Fitting a nanobody to an MmcQ/YjbR family protein

How does a binder grip a surface where small nonpolar side chains, tyrosine rings and exposed backbone lie among acidic groups? Covering the nonpolar parts releases water, but any polar group buried along with them needs a new partner. That is the problem posed by this site on an MmcQ/YjbR family DNA-binding protein from the Terrabacteria group.

Target sequence: MSRDEVLAACLGYPDAVEDYPFGDEVAVFKIGGRMFALVSLDGQPGSVHLKCDPDLALELRDRYPAVRPGYHLNKRHWNTVELDGSIDDDALSEMIAHSYALVVKTTRRSPS

Starting nanobody sequence: QVQLVESGGGLVQPGGSLRLSCAASGFNFRIFPMNWVRQPPGKGLEWVSGIIDNGSIKTYADSVEGRFTIIRDNDKKMVYLQMTSLKTEDTAVYYCARYSARRSGNSFLHEGQGTQVTVSS

Predicted complex (target, then binder):
Amino acid sequence: MSRDEVLAACLGYPDAVEDYPFGDEVAVFKIGGRMFALVSLDGQPGSVHLKCDPDLALELRDRYPAVRPGYHLNKRHWNTVELDGSIDDDALSEMIAHSYALVVKTTRRSPS
Amino acid sequence: QVQLVESGGGLVQPGGSLRLSCAASGFNFRIFPMNWVRQPPGKGLEWVSGIIDNGSIKTYADSVEGRFTIIRDNDKKMVYLQMTSLKTEDTAVYYCARYSARRSGNSFLHEGQGTQVTVSS
């Protein structure tokens, strides 16, 4: 997935809001005020920062050279993913979906 | 070129059922979340339901939860909206979309002409 495809996918997640709390260099996608994806808007290759289960985060970093501990984010719960084409589309799409699922759980306050 | 073609709308009585279909082409369908939005007569777009790329999370507007079901088929590049217990307030043009209608600072992006649902006694 390219940077543009990652941006487009993030815009489609239900209740997602795009924001720029850190300026024009990073697009931040939120649910209920909580971030689930941060996409770099400059630099080559692009990058996306995604929330991840801590055990899975370690597994993904071991499996994919393009997956690293979260840059300027909690390294236990966040990965930084380089968009260099080395990760197939299905795997990257699942990483975004996983981040979204984690954040959706924490933003729902309802008993149901 | 991205194409989304909605179908399955019609005229139904309150309490009736319909199944809307959306045929997608011109993009890598299975990496995108998909959404249904609707436009009631004389009103703006209203988000109805969304489904993430692998189908594991489905979300609904409060007004339709328990009555509508969103379904996707990534092999056929199809999205469906199964509607039951229809009410007159469900009358709208229904669109499928790759984007949610609730973007901060951006307009809703939609590609199809929609399908009309009319619920009338």

All structures and binding effects here are computed, and experiments might show something different. Numbering runs sequentially along each chain and follows no antibody scheme.

In the starting model, binder I31, F32 and P33 lie against the target's helices and neighboring loops, while binder I52 and I57 meet target Y100. Binder S100 pairs its backbone with that of target L11, and binder R30, R102 and R103 form salt bridges. Each step makes a mutation in the reference, the best design so far.

We begin with P33E, in the binder's first loop, and predicted binding is much weaker. The proline rests on target A9, G12 and Y13, whereas the glutamate variant cannot be placed reliably. A carboxylate probably suits this close, uncharged surface poorly. The starting design remains the reference.

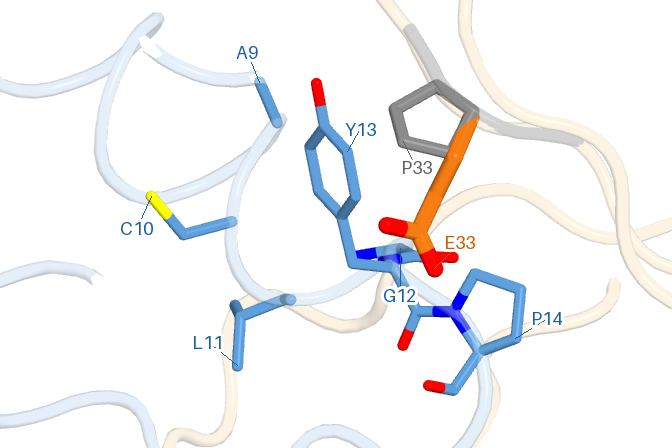
P33E is laid onto the earlier pose near target A9, G12 and Y13, with the old side chain gray, the new one orange and target residues blue. Dashes in these pictures mark polar contacts in a single prediction; the text goes by what most predictions agree on, which may be fewer bonds.

R103Y, in the binder's third loop, leaves predicted binding about the same. The arginine forms a salt bridge with target E18, and the tyrosine finds no lasting partner. The bridge apparently adds little, as is common when water competes for both charges. The reference keeps R103.

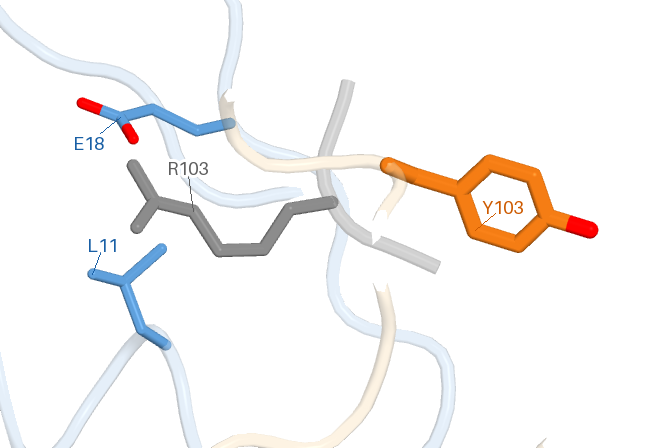
R103Y is shown with target L11 and E18.

With I57D, in the second loop, predicted binding becomes far weaker. Isoleucine covers target Y100 and A101, but with aspartate the model finds no dependable arrangement. The likely cost is setting a charge against a nonpolar helix face, and I57 stays.

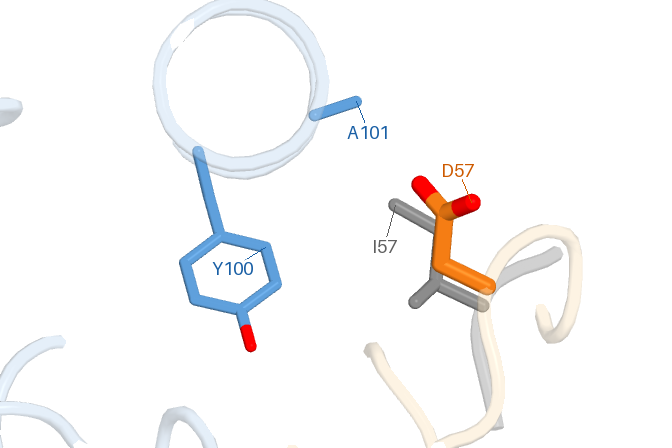
I57D is shown beside target Y100 and A101.

D53Q, in the same loop, gives stronger predicted binding. Aspartate hydrogen bonds to target S93. Glutamine keeps that bond and also reaches target Y13, bonding to it and lying against it. Elsewhere, binder F32 gains contact with target E5, and binder W47 with target P14. The extra reach may help, as may removing a negative charge near target E94. This variant becomes the reference.

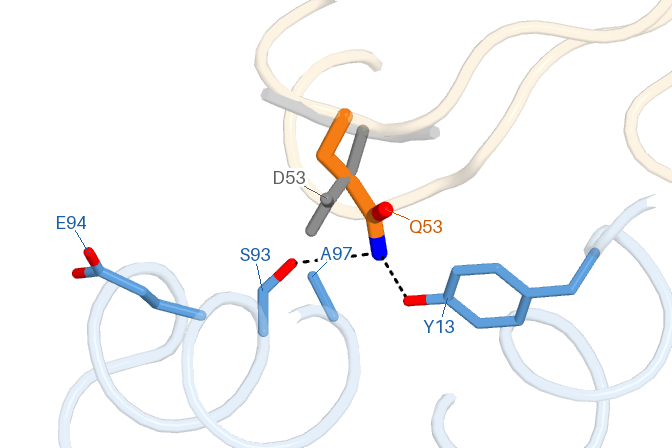
D53Q is shown among target Y13, S93, E94 and A97.

Next comes Y99L, early in the third loop, with predicted binding essentially unchanged. Tyrosine touches target A8 and L11, while leucine holds only L11, and binder R102 gains a salt bridge to target D15. The ring seems dispensable when a nonpolar side chain remains, but the mutation is not carried forward.

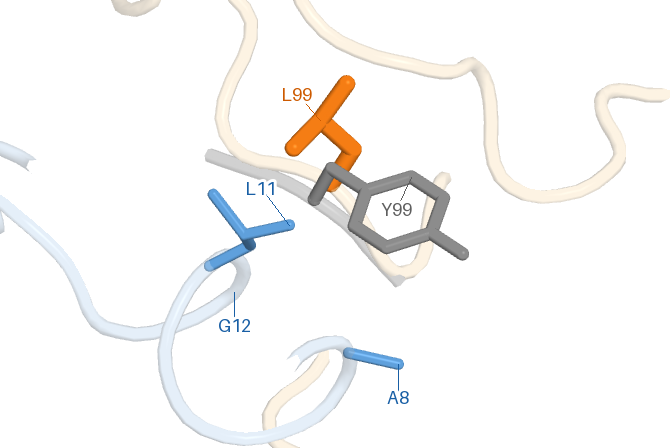
Y99L is shown with target A8, L11 and G12.

Back in the first loop, F32K makes predicted binding much weaker. Phenylalanine spans target E5, A8 and A9, and the lysine variant has no trustworthy placement. Despite the nearby glutamate, the alanines probably offer a charged amine too little in return for lost water. The reference is unchanged.

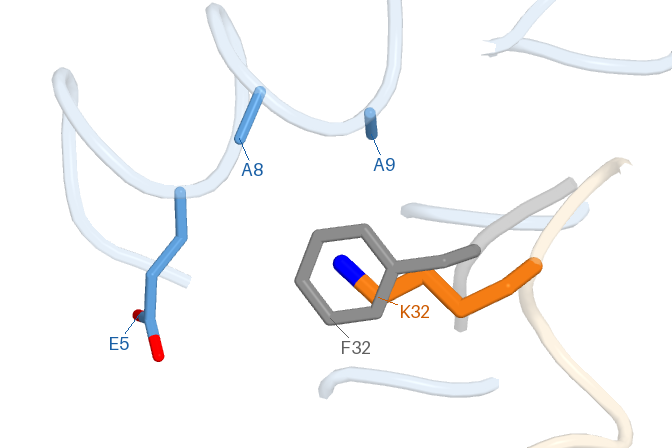
F32K is shown beside target E5, A8 and A9.

At the same position, F32V makes predicted binding stronger. Valine gives up the ring's contacts and makes no steady ones of its own. Binder N28 and I31 leave target D89, and binder Q53 stops lying against target Y13. In exchange, binder W47 meets target D15, binder I52 meets target P14, and Q53 bonds to the backbone of target S93. Perhaps a smaller, uncharged residue lets the rest of the interface settle. V32 joins Q53 in the reference.

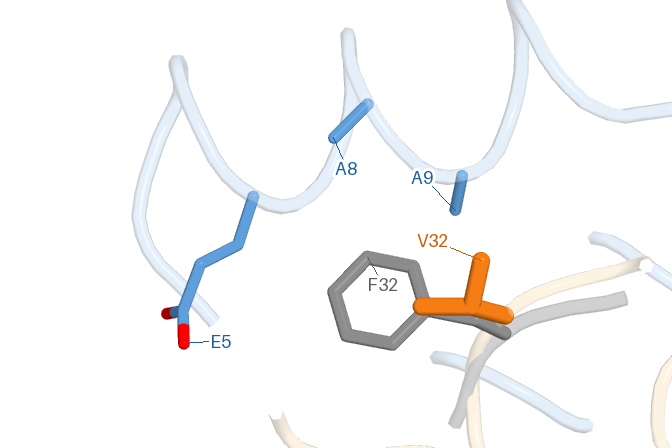
F32V is shown beside target E5, A8 and A9.

The binder mutation A101R, in the third loop, yields far weaker predicted binding. Alanine nestles against target L11 and F29 and shares a backbone hydrogen bond with L11. Arginine instead reaches target L7 and forms a salt bridge with E18. The binder shifts, gaining some contacts but losing its N35 bond to target G12 and its W47 contacts with target P14 and D15. The new charge pair seemingly cannot repay the lost close fit, so alanine stays.

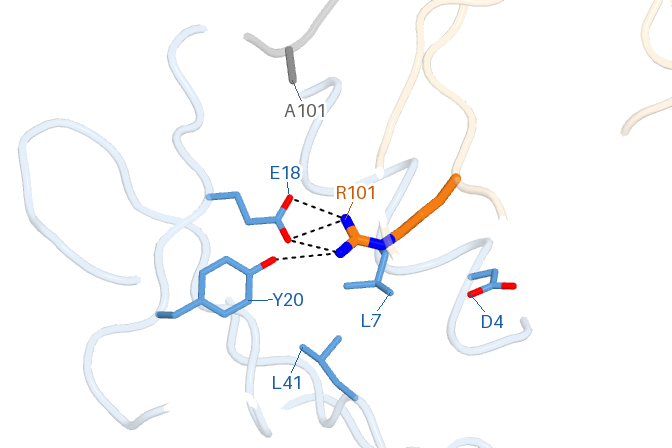
A101R is shown near target L7, E18 and Y20, with the old binder laid onto the new pose.

Returning to the first loop with P33Y, we find much weaker predicted binding. Proline's fit against target A9, G12 and Y13 gives way to a complex too uncertain to interpret. Tyrosine is neutral, so charge alone cannot explain this position's sensitivity, and size or loop shape may matter. P33 is retained.

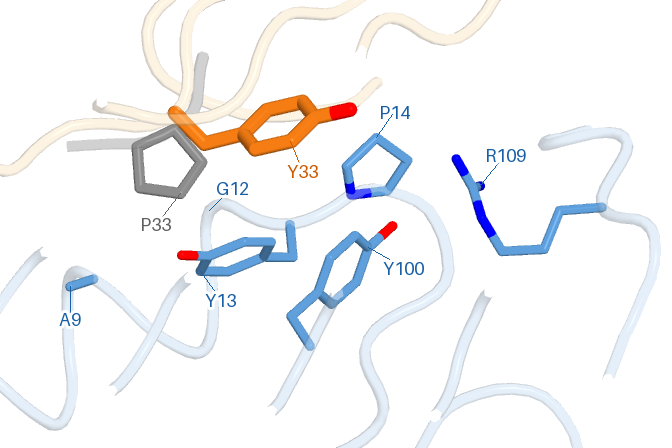
P33Y is shown with target A9, G12, Y13 and P14.

After S100M, in the binder's third loop, predicted binding is stronger. The backbone bond to target L11 survives, while serine's bond to the backbone of target Y13 is traded for methionine packing against L11. The binder shifts: its N28 and I31 regain target D89, I31 reaches target E5, and the contacts gained with F32V disappear. Covering the leucine plausibly helps, though the repositioning may also contribute. M100 enters the reference.

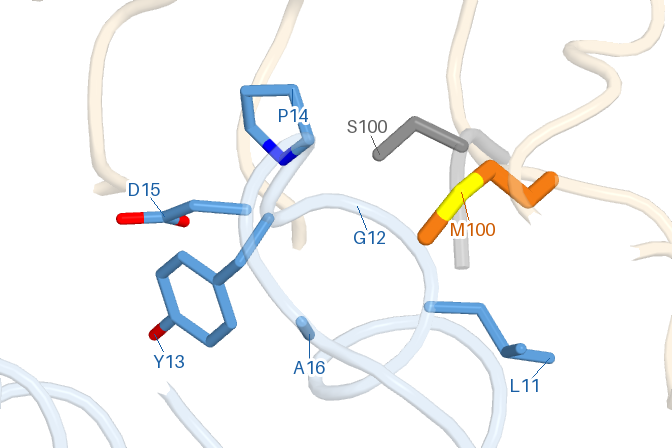
S100M is shown along target L11 through A16.

In the second loop, Q53Y leads to far weaker predicted binding. Glutamine's hydrogen bond to target Y13 is replaced by ring contacts with target S93, E94 and A97. Binder N28, I31 and V32 lose their respective contacts with target D89, S93 and A8, which V32 touches in the current reference. The bulky ring may be displacing the first loop, and Q53 stays.

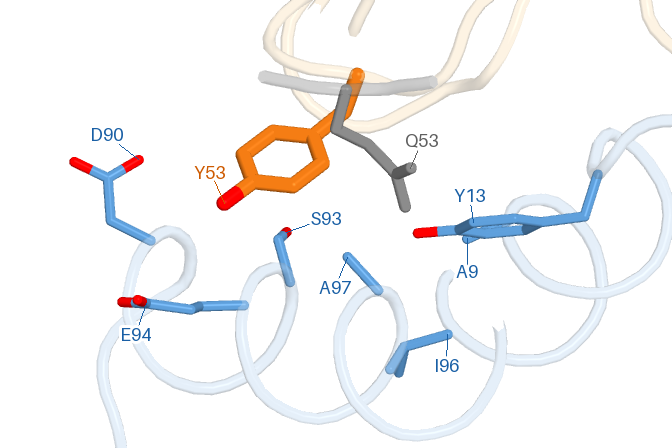
Q53Y is shown among target Y13, S93, E94 and A97.

The next step is P33L, and predicted binding is much weaker. Leucine keeps target G12 and Y13 but loses A9. The binder moves, and although its M100 gains contacts, its I31, V32 and I52 part from target S93, A8 and Y100, respectively. Acidic, aromatic and aliphatic replacements all fare badly, suggesting that proline's compact ring and restrained backbone are what suit this spot. The reference stands.

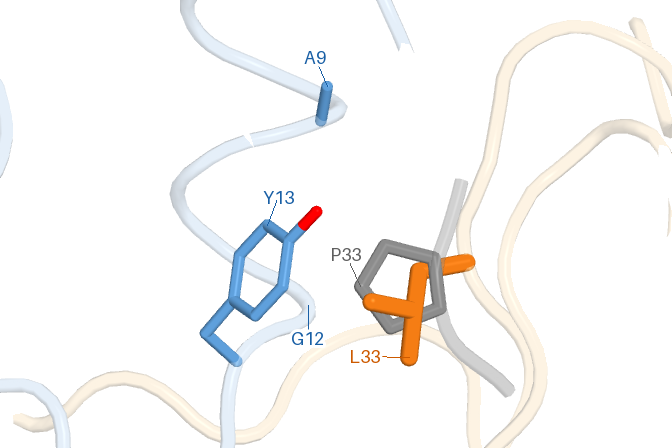
P33L is shown against target A9, G12 and Y13.

For I57M, in the second loop, predicted binding comes out far weaker. Methionine still touches target Y100 but exchanges target A101 for V104, while binder R102 and R103 lose contacts with target E18. A flexible chain may fit less snugly than branched isoleucine, though the contacts do not fully explain so large an effect. The mutation is dropped.

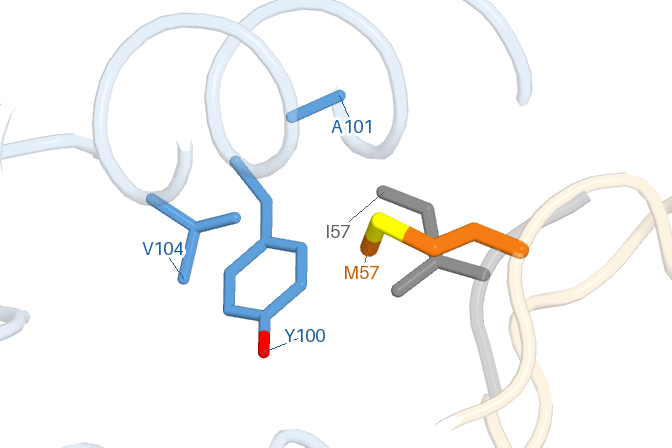
I57M is shown with target Y100, A101 and V104.

F108Y adds a hydroxyl late in the third loop, and predicted binding is much weaker. Phenylalanine leans on target P14, whereas tyrosine has no persistent contact. The binder shifts, and its W47 also leaves P14, while its V32 and Y99 leave target A8. New contacts from binder Q53, N54 and T59 apparently do not compensate. The hydroxyl may lack room or a bonding partner, and F108 remains.

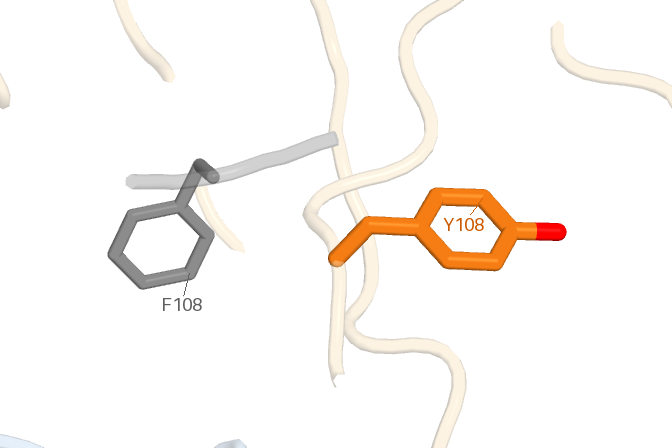
F108Y is shown with the old binder laid onto the new pose and no target residue close enough to draw.

Trimming one carbon with I57V gives weaker predicted binding. Valine retains target A101 but no longer reaches target Y100. Taken with the aspartate and methionine results, this suggests that the position needs isoleucine's length as well as its shape and nonpolar character. The reference keeps I57.

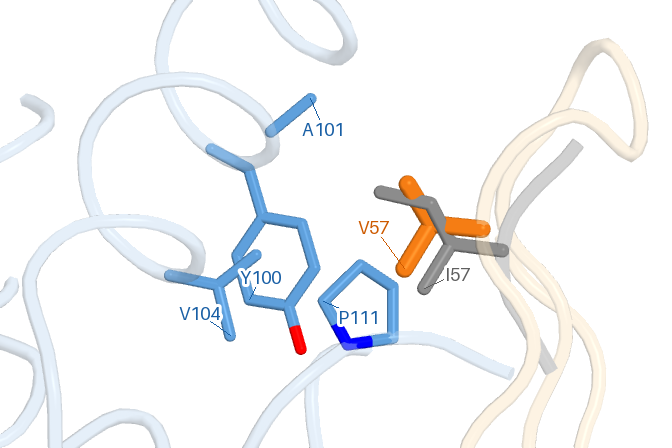
I57V is shown near target Y100, A101 and V104.

R98K, at the base of the third loop, results in far weaker predicted binding. Arginine only grazes target G12, and lysine only brushes A8 and G12, so direct contacts explain little. Elsewhere, binder T59 gains target P14, but binder V32 loses target A8, and binder M100 and R102 lose their packing against target L11. Arginine may brace the loop in a way that lysine cannot, and it is kept.

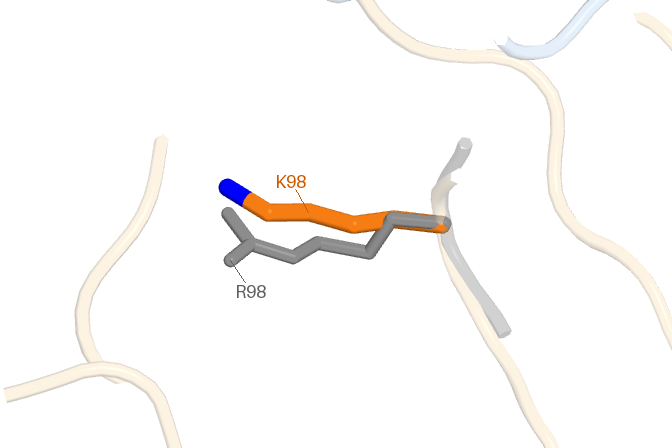
R98K is shown with no target residue close enough to draw.

The best design overall carries F32V, D53Q and S100M. Its predicted binding is far stronger than that of the starting nanobody, and its interface is modelled with confidence.

Final sequence: QVQLVESGGGLVQPGGSLRLSCAASGFNFRIVPMNWVRQPPGKGLEWVSGIIQNGSIKTYADSVEGRFTIIRDNDKKMVYLQMTSLKTEDTAVYYCARYMARRSGNSFLHEGQGTQVTVSS

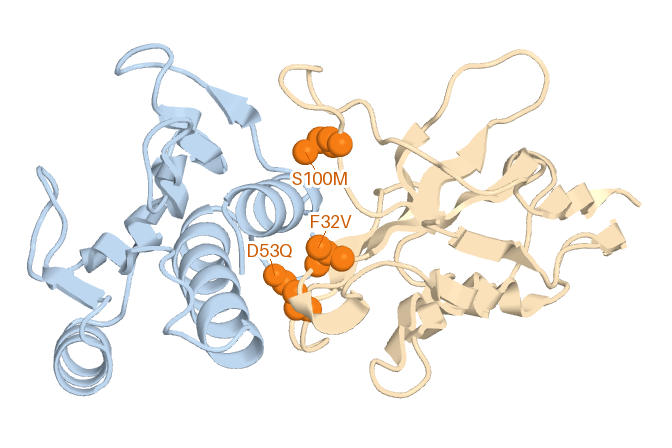
The whole final complex shows the target in pale blue and the binder in pale orange, with the side chains changed by F32V, D53Q and S100M as orange spheres.

What does this target want from a binder? The predictions favor a close fit around target L11 through P14. On the binder, that means proline at 33, N35 bonding to the target backbone, methionine at 100 to cover target L11, a small residue at 101, and W47 and F108 against target P14. They also favor a modest nonpolar residue at binder 32, glutamine at 53 to bond with target Y13, isoleucine at 57 against target Y100 and A101, and arginine at 98, probably as support.

Binder N28, R30 and R102 meet the surrounding acidic groups, while binder positions 99 and 103 each tolerate the replacement tried. The predictions argue against charges on the nonpolar patches, large side chains at binder 33 or 101, a ring at 53, and assuming that a conservative mutation is harmless.